How does a small helical protein grip a surface where greasy and charged side chains lie side by side? The site on this target, a DUF4333 domain-containing protein from an Acidimicrobiaceae bacterium, mixes isoleucine, valine and methionine with acidic and basic residues. A binder has to cover the nonpolar parts while leaving the charges access to water or a partner.

The target sequence: MTILMAILLLASGCGSKPAFKDEVAKIIHGRCVVALEQQADSVASLLEAELSIADACTCAVDLVAENYEVIDLTMMGDETMDIVLTNAGRTCTDRLTG

The starting design, a 79-residue minibinder: SSEREDAREFLDFARAYIRVVRRRRRRGHHHHHHHRTIEFLRSLLEYLEEMAERYRHVDPRIYREIRRLIREIRRLLDQ

Structure prediction before any mutation:
Amino acid sequence: MTILMAILLLASGCGSKPAFKDEVAKIIHGRCVVALEQQADSVASLLEAELSIADACTCAVDLVAENYEVIDLTMMGDETMDIVLTNAGRTCTDRLTG
Amino acid sequence: SSEREDAREFLDFARAYIRVVRRRRRRGHHHHHHHRTIEFLRSLLEYLEEMAERYRHVDPRIYREIRRLIREIRRLLDQ
């Protein structure tokens, strides 16, 4: 009973995967900005909404952290990393502008 | 402290990324289309150089690791 309650509380307290630490988040955010600024439709939508690419990428870094560990990002390689960040940035653009 | 934990996580990230870059270069993958890799290596280098100044007199173990990674990145950028 006590052990089961402790397990349930830990699971409840960790309902989502932790965000990246500040330093990693900053470097990934910078890479997101470079990737997303290549997406003309996302850039236009953000500008129309008076939002920045950086705003979308703040959301995107958190979204990526939900699905990937730091090691996953390194192991997937540059091309896949840019695809993942682009997709997260586009998703976040849609969320922020929709 | 959490600041040192953040630094160590970043160093782990940089180390792992360098290892992947080296592995791919040995295989010949992406050597013709590596401008994004060079850009990212330069971003890591700038960040590590800034961190080196922060830790120079604060934590000699972290400082030595930062300097080691800086040398590794510079070597990659010279290739």

Every structure here is computed, and every verdict on binding comes from a predicted score for the interface, not from measurement. All substitutions are in the binder, and each variant is made from and compared with the running best, initially the starting design.

## Variant 1

What happens when Tyr17, in the first helix, changes to Ala?

Prediction: Binding is reduced. Tyr17 hydrogen-bonds to target Asp78 and packs against it and Met81. Alanine has neither the hydroxyl nor the reach, which may explain why the variant has no reliable pose.

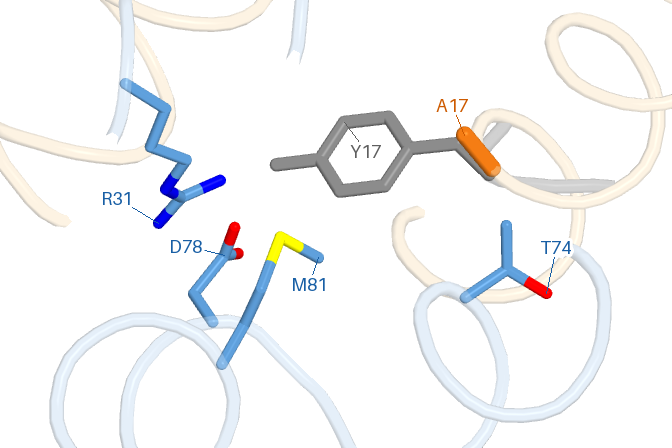
Tyr17 to Ala, overlaid on the earlier pose near target Asp78 and Met81, with the old side chain gray, the new one orange and target residues blue. Here and below, any dashes link polar atoms that lie close in one sampled model; the text counts only contacts that most of the models share.

## Variant 2

How do Glu5 to Ile and Arg24 to Val fare, both in the first helix?

Prediction: The modelled interface deteriorates, and the binder's placement becomes uncertain. Glu5 only grazes target Lys21, and Arg24 target Gly77, so lost contacts explain little. Perhaps these branched, nonpolar residues suit the helix surface poorly.

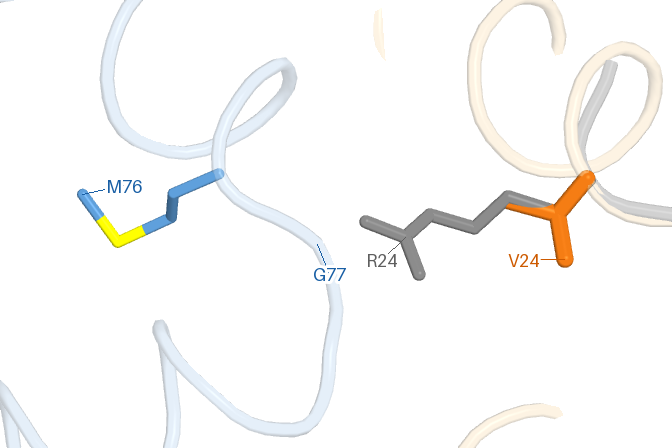
Arg24 to Val, overlaid near target Met76 and Gly77.

## Variant 3

What follows from Arg36 to Ala with Phe40 to Glu, in the second helix?

Prediction: The variant is inferior by the score and has no dependable pose. Arg36 forms a salt bridge with target Asp82, and Phe40 rests on target Ile27 and Arg31. Losing the bridge or putting a charge beside isoleucine could each be responsible.

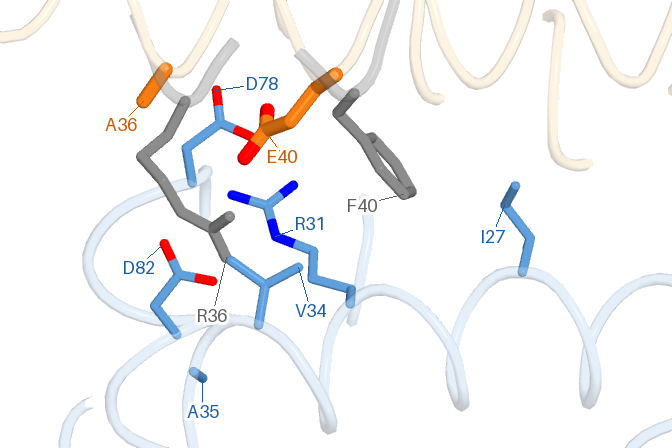
Arg36 to Ala and Phe40 to Glu, overlaid near target Ile27, Arg31 and Asp82.

## Variant 4

And Arg36 to Gln with Phe40 to His?

Prediction: Modelled affinity decreases, again without a trustworthy pose. Glutamine cannot make the salt bridge to target Asp82, and histidine offers target Ile27 a smaller, more polar ring. Similar shapes apparently do not suffice.

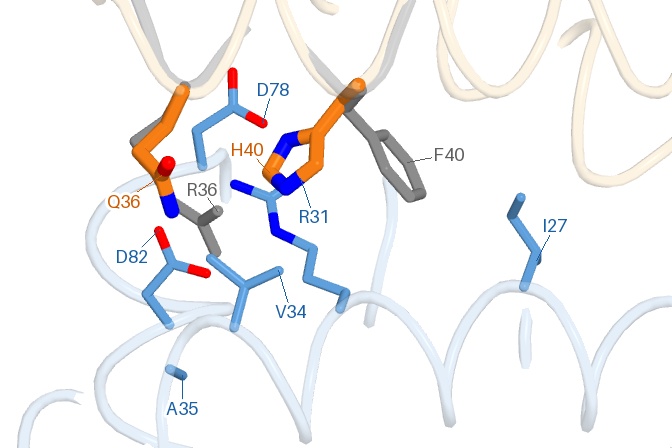
Arg36 to Gln and Phe40 to His, overlaid near target Ile27, Arg31 and Asp82.

## Variant 5

What about Asp12 to Glu and Val20 to Asn, in the first helix?

Prediction: Binding is improved, making this the running best. Position 12 has no lasting target contact in either form. Val20 packs on target Met75, whereas Asn20 hydrogen-bonds to the backbone of target Thr74, and binder Asp6 gains a bond to the backbone of target Asp22. These bonds plausibly help, though neither substitution is tested alone.

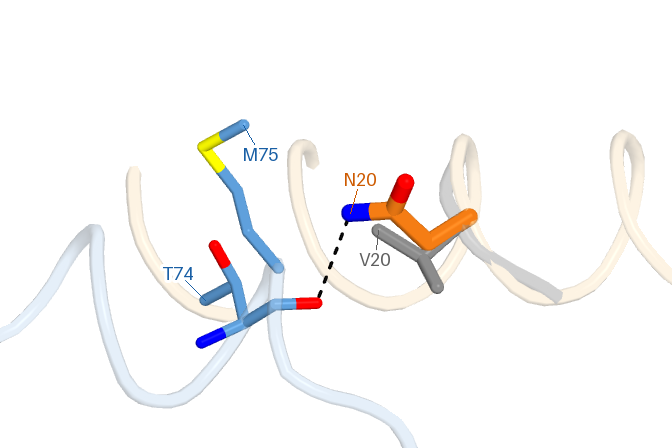
Val20 to Asn beside target Thr74 and Met75.

## Variant 6

What does Asp6 to Asn do, early in the first helix?

Prediction: Binding is essentially unchanged, and Asp6 stays. Asp6 touches target Lys21, Asp22 and Glu23, while Asn6 keeps only Lys21. Relief from the two nearby acids may offset losing both the backbone bond and a salt bridge between binder Arg24 and target Asp78.

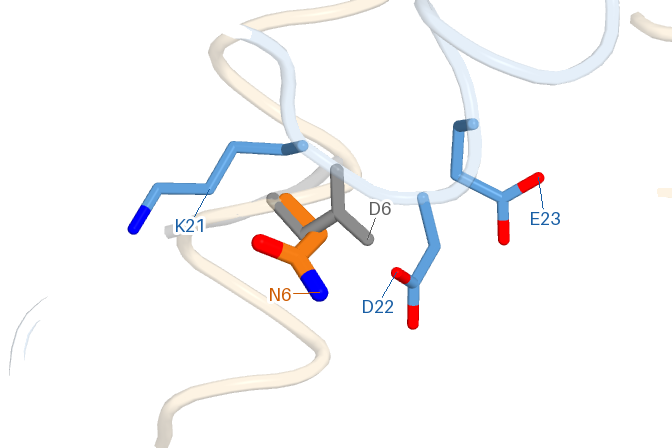
Asp6 to Asn beside target Lys21, Asp22 and Glu23.

## Variant 7

How does Asp6 to Glu fare together with Glu9 to Gln?

Prediction: The modelled interface deteriorates, leaving no clear pose. Asp6 bonds to the backbone of target Asp22, and Glu9 lies against target Lys21 and Val24. A longer acid at 6 might fit badly, but this pair alone cannot assign blame.

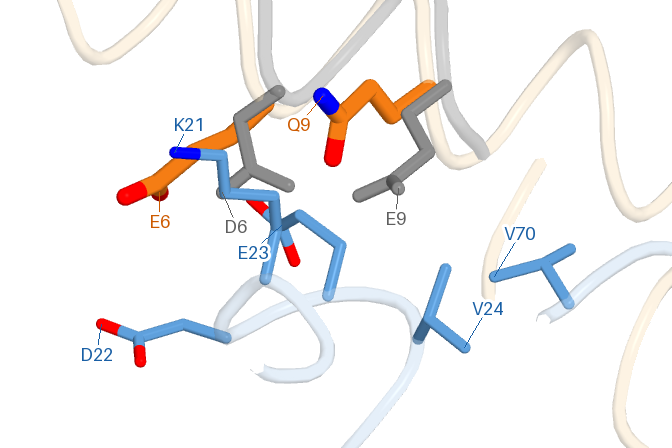
Asp6 to Glu and Glu9 to Gln near target Lys21, Asp22, Glu23 and Val24.

## Variant 8

What comes of Arg36 to Glu and Leu44 to Phe, in the second helix?

Prediction: The variant is far inferior by the score and cannot be placed with confidence. An acid replaces the salt-bridge partner of target Asp82, inviting repulsion. Phenylalanine may also be too bulky where Leu44 meets target Ile27.

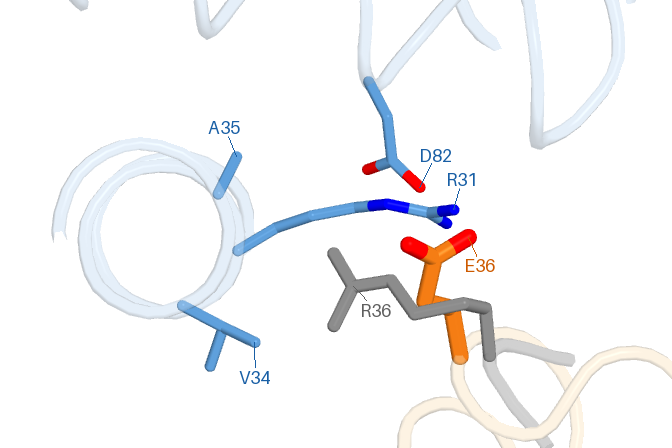
Arg36 to Glu, overlaid near target Arg31, Val34 and Asp82.

## Variant 9

What does Glu9 to Gln do alone?

Prediction: Modelled affinity increases, and Gln9 joins the running best. It still packs on target Lys21 and Val24, adding a hydrogen bond to the Lys21 backbone and contact with target Val70. A neutral amide probably sits more easily among valines. In hindsight, Glu6 looks like the liability in variant 7.

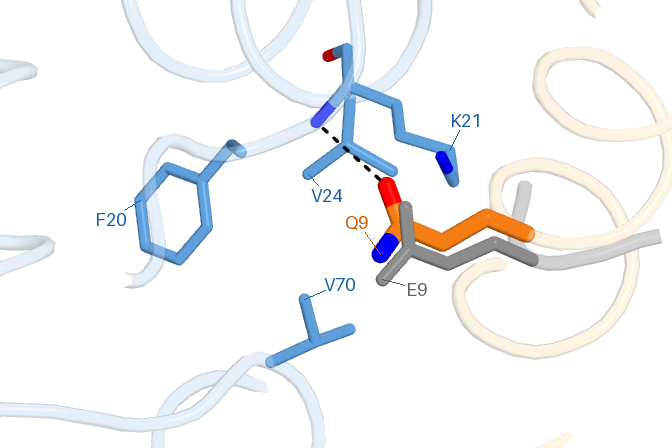
Glu9 to Gln beside target Lys21, Val24 and Val70.

## Variant 10

How does Asp6 to Asn behave with Gln9 in place?

Prediction: Binding is sharply reduced. Asn6 keeps target Lys21 and Glu23 but leaves Asp22, and binder Tyr47 shifts from target Ile27 toward Glu23. These small changes do not explain so large a drop. A substitution that is neutral in one background can be costly in another.

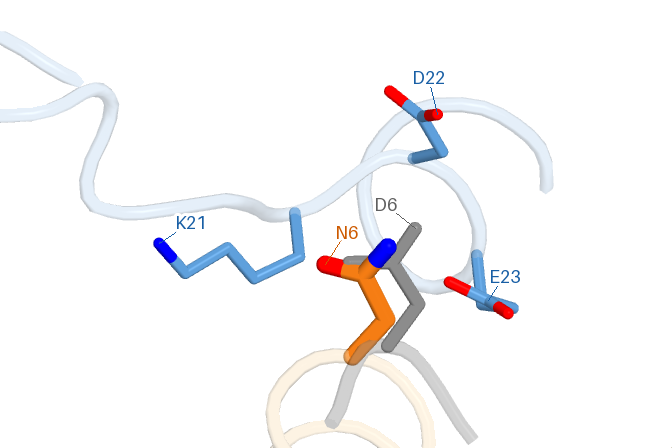
Asp6 to Asn beside target Lys21, Asp22 and Glu23.

## Variant 11

What about Tyr17 to Lys with Arg54 to His, in the first and second helices?

Prediction: The modelled interface deteriorates greatly, with no settled pose. Lysine might pair with target Asp78 but lacks the ring that packs on Met81. Histidine, short and mostly neutral, is unlikely to keep Arg54's salt bridge to target Glu23.

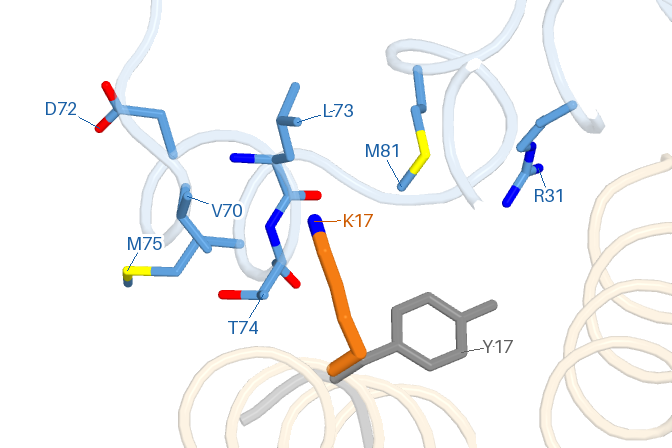
Tyr17 to Lys, overlaid near target Thr74, Met75 and Met81.

## Variant 12

How do Arg24 to Glu and Phe40 to Asp fare?

Prediction: Modelled affinity decreases steeply, and the pose is unreliable. Glu24 would face target Asp78, Arg24's salt-bridge partner, with a like charge. Asp40 removes the ring covering target Ile27 and Arg31. Either could do the damage.

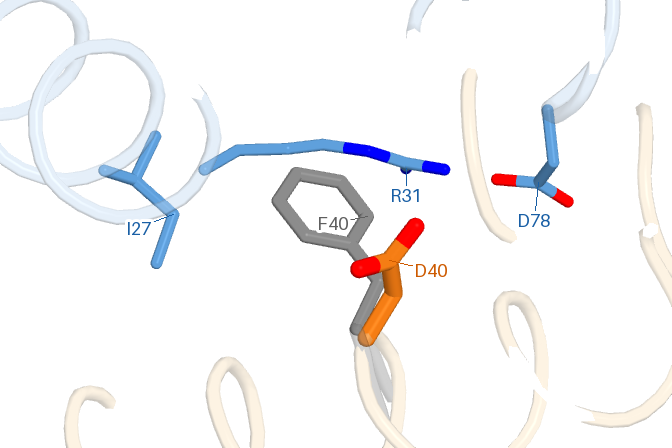
Phe40 to Asp, overlaid near target Ile27, Arg31 and Asp78.

## Variant 13

What happens with His29 to Leu, in a binder loop?

Prediction: The two designs are about level by the score, so His29 remains. Neither residue holds a contact with the target. Binder Phe13 loses touch with target Val24, at no evident cost.

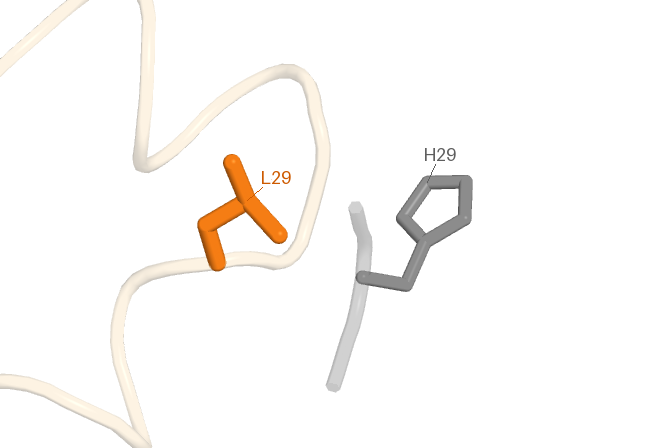
His29 to Leu, with the old binder overlaid on the new pose and no target residue close enough to draw.

## Variant 14

What is the effect of Phe10 to Tyr and Phe40 to Tyr, in the first and second helices?

Prediction: Binding is greatly reduced, and no convincing pose emerges. Both phenylalanines pack on target Ile27, with Phe10 also covering Glu23 and Val24. At least one added hydroxyl probably crowds this patch or is buried without a partner.

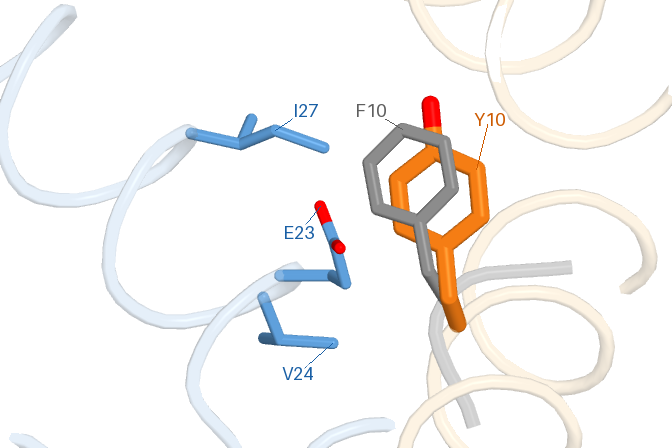
Phe10 to Tyr near target Glu23, Val24 and Ile27.

## Variant 15

What follows from Glu5 to Asp with Tyr47 to Ala, in the first and second helices?

Prediction: The variant is far superior by the score and becomes the running best. Asp5 packs on target Lys21, which Glu5 only brushes. Ala47 gives up the tyrosine's packing on target Lys26 and Ile27 and its bond to the Lys26 backbone. The contacts hardly explain the gain. Removing bulk may let the helices settle better, but the credit cannot be divided.

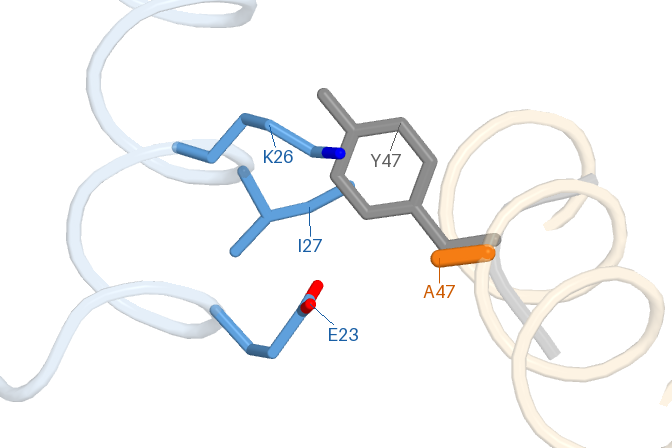
Tyr47 to Ala near target Glu23, Lys26 and Ile27.

## Variant 16

What about His35 to Glu, in the second helix?

Prediction: Modelled affinity holds about steady, and His35 is kept. Neither side chain has a persistent target contact. Binder Ser43 newly touches target Ile27, without apparent benefit.

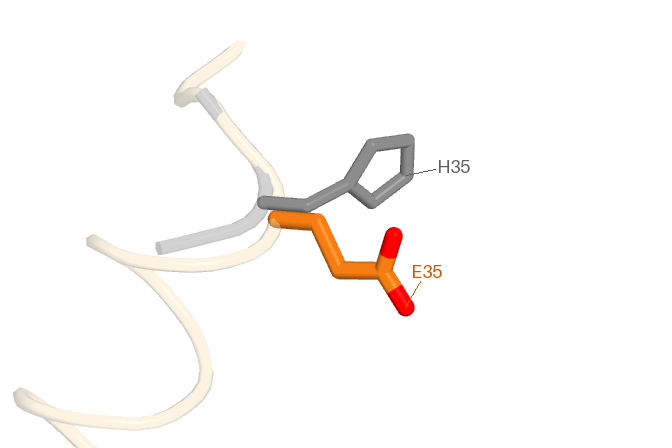
His35 to Glu, with no target residue close enough to draw.

## Variant 17

How do Phe10 to Leu and Ile66 to Leu, in the first and third helices, fare?

Prediction: The modelled interface deteriorates severely. Leu10 keeps target Glu23 but loses Val24 and Ile27, while position 66 stays off the interface. Binder Asp5 also leaves target Lys21, and binder Glu50 nears target Glu23, a like charge. The lost ring is the likelier cause, though it is not isolated.

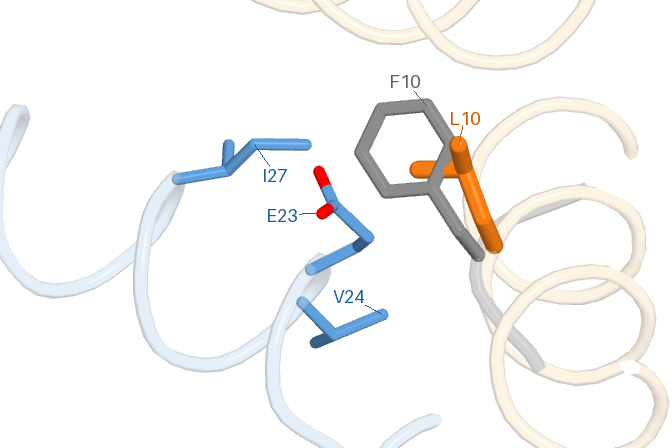
Phe10 to Leu beside target Glu23, Val24 and Ile27.

## Variant 18

What results from Asp6 to Asn with Arg54 to Glu?

Prediction: Binding is reduced. Asn6 retains the aspartate's packing and its bonds to the backbone of target Asp22 and Glu23, whereas Glu54 loses the salt bridge to Glu23. That points to position 54, although variant 10 shows that Asn6 can be costly too.

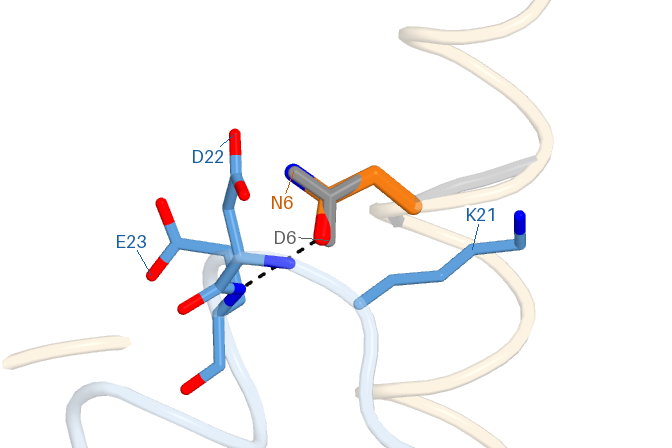
Asp6 to Asn beside target Lys21, Asp22 and Glu23.

## What this target wants

The best design overall is variant 15, carrying Glu5 to Asp, Glu9 to Gln, Asp12 to Glu, Val20 to Asn and Tyr47 to Ala. It is far superior to the start by the score, and its interface is predicted with confidence.

Its sequence: SSERDDARQFLEFARAYIRNVRRRRRRGHHHHHHHRTIEFLRSLLEALEEMAERYRHVDPRIYREIRRLIREIRRLLDQ

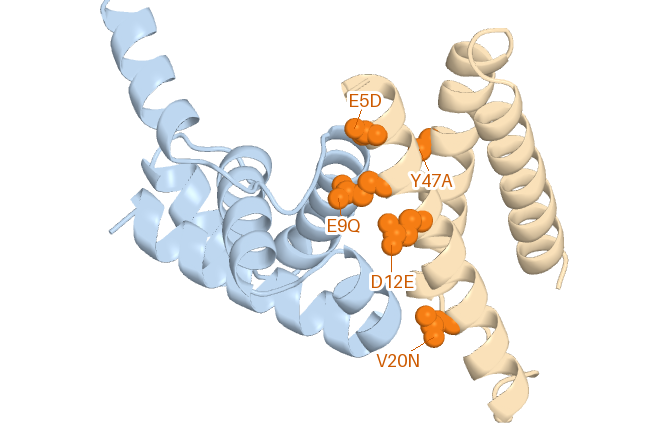
The final complex, with the target pale blue, the binder pale orange and side chains that differ from the start as orange spheres.

The predictions favor a nonpolar center. Binder Phe10, Phe40 and Leu44 cover target Ile27, while Phe13, never substituted, lies over target Val24, Ile28 and Val70. Tyr17 supplies both a ring for target Met81 and a hydroxyl for Asp78.

Around that center, they favor Asp6, Gln9 and Asn20 bonding to the target backbone, and arginines at 24, 36 and 54 pairing with target Asp78, Asp82 and Glu23. A small residue at 47, alongside Asp5, does well.

They disfavor shrinking Tyr17, replacing Asp6, turning those arginines into acids, changing the size of Phe10 or making positions 10 and 40 more polar. Apart from Tyr17 and Asp6, these warnings rest on paired substitutions, so each is less certain individually.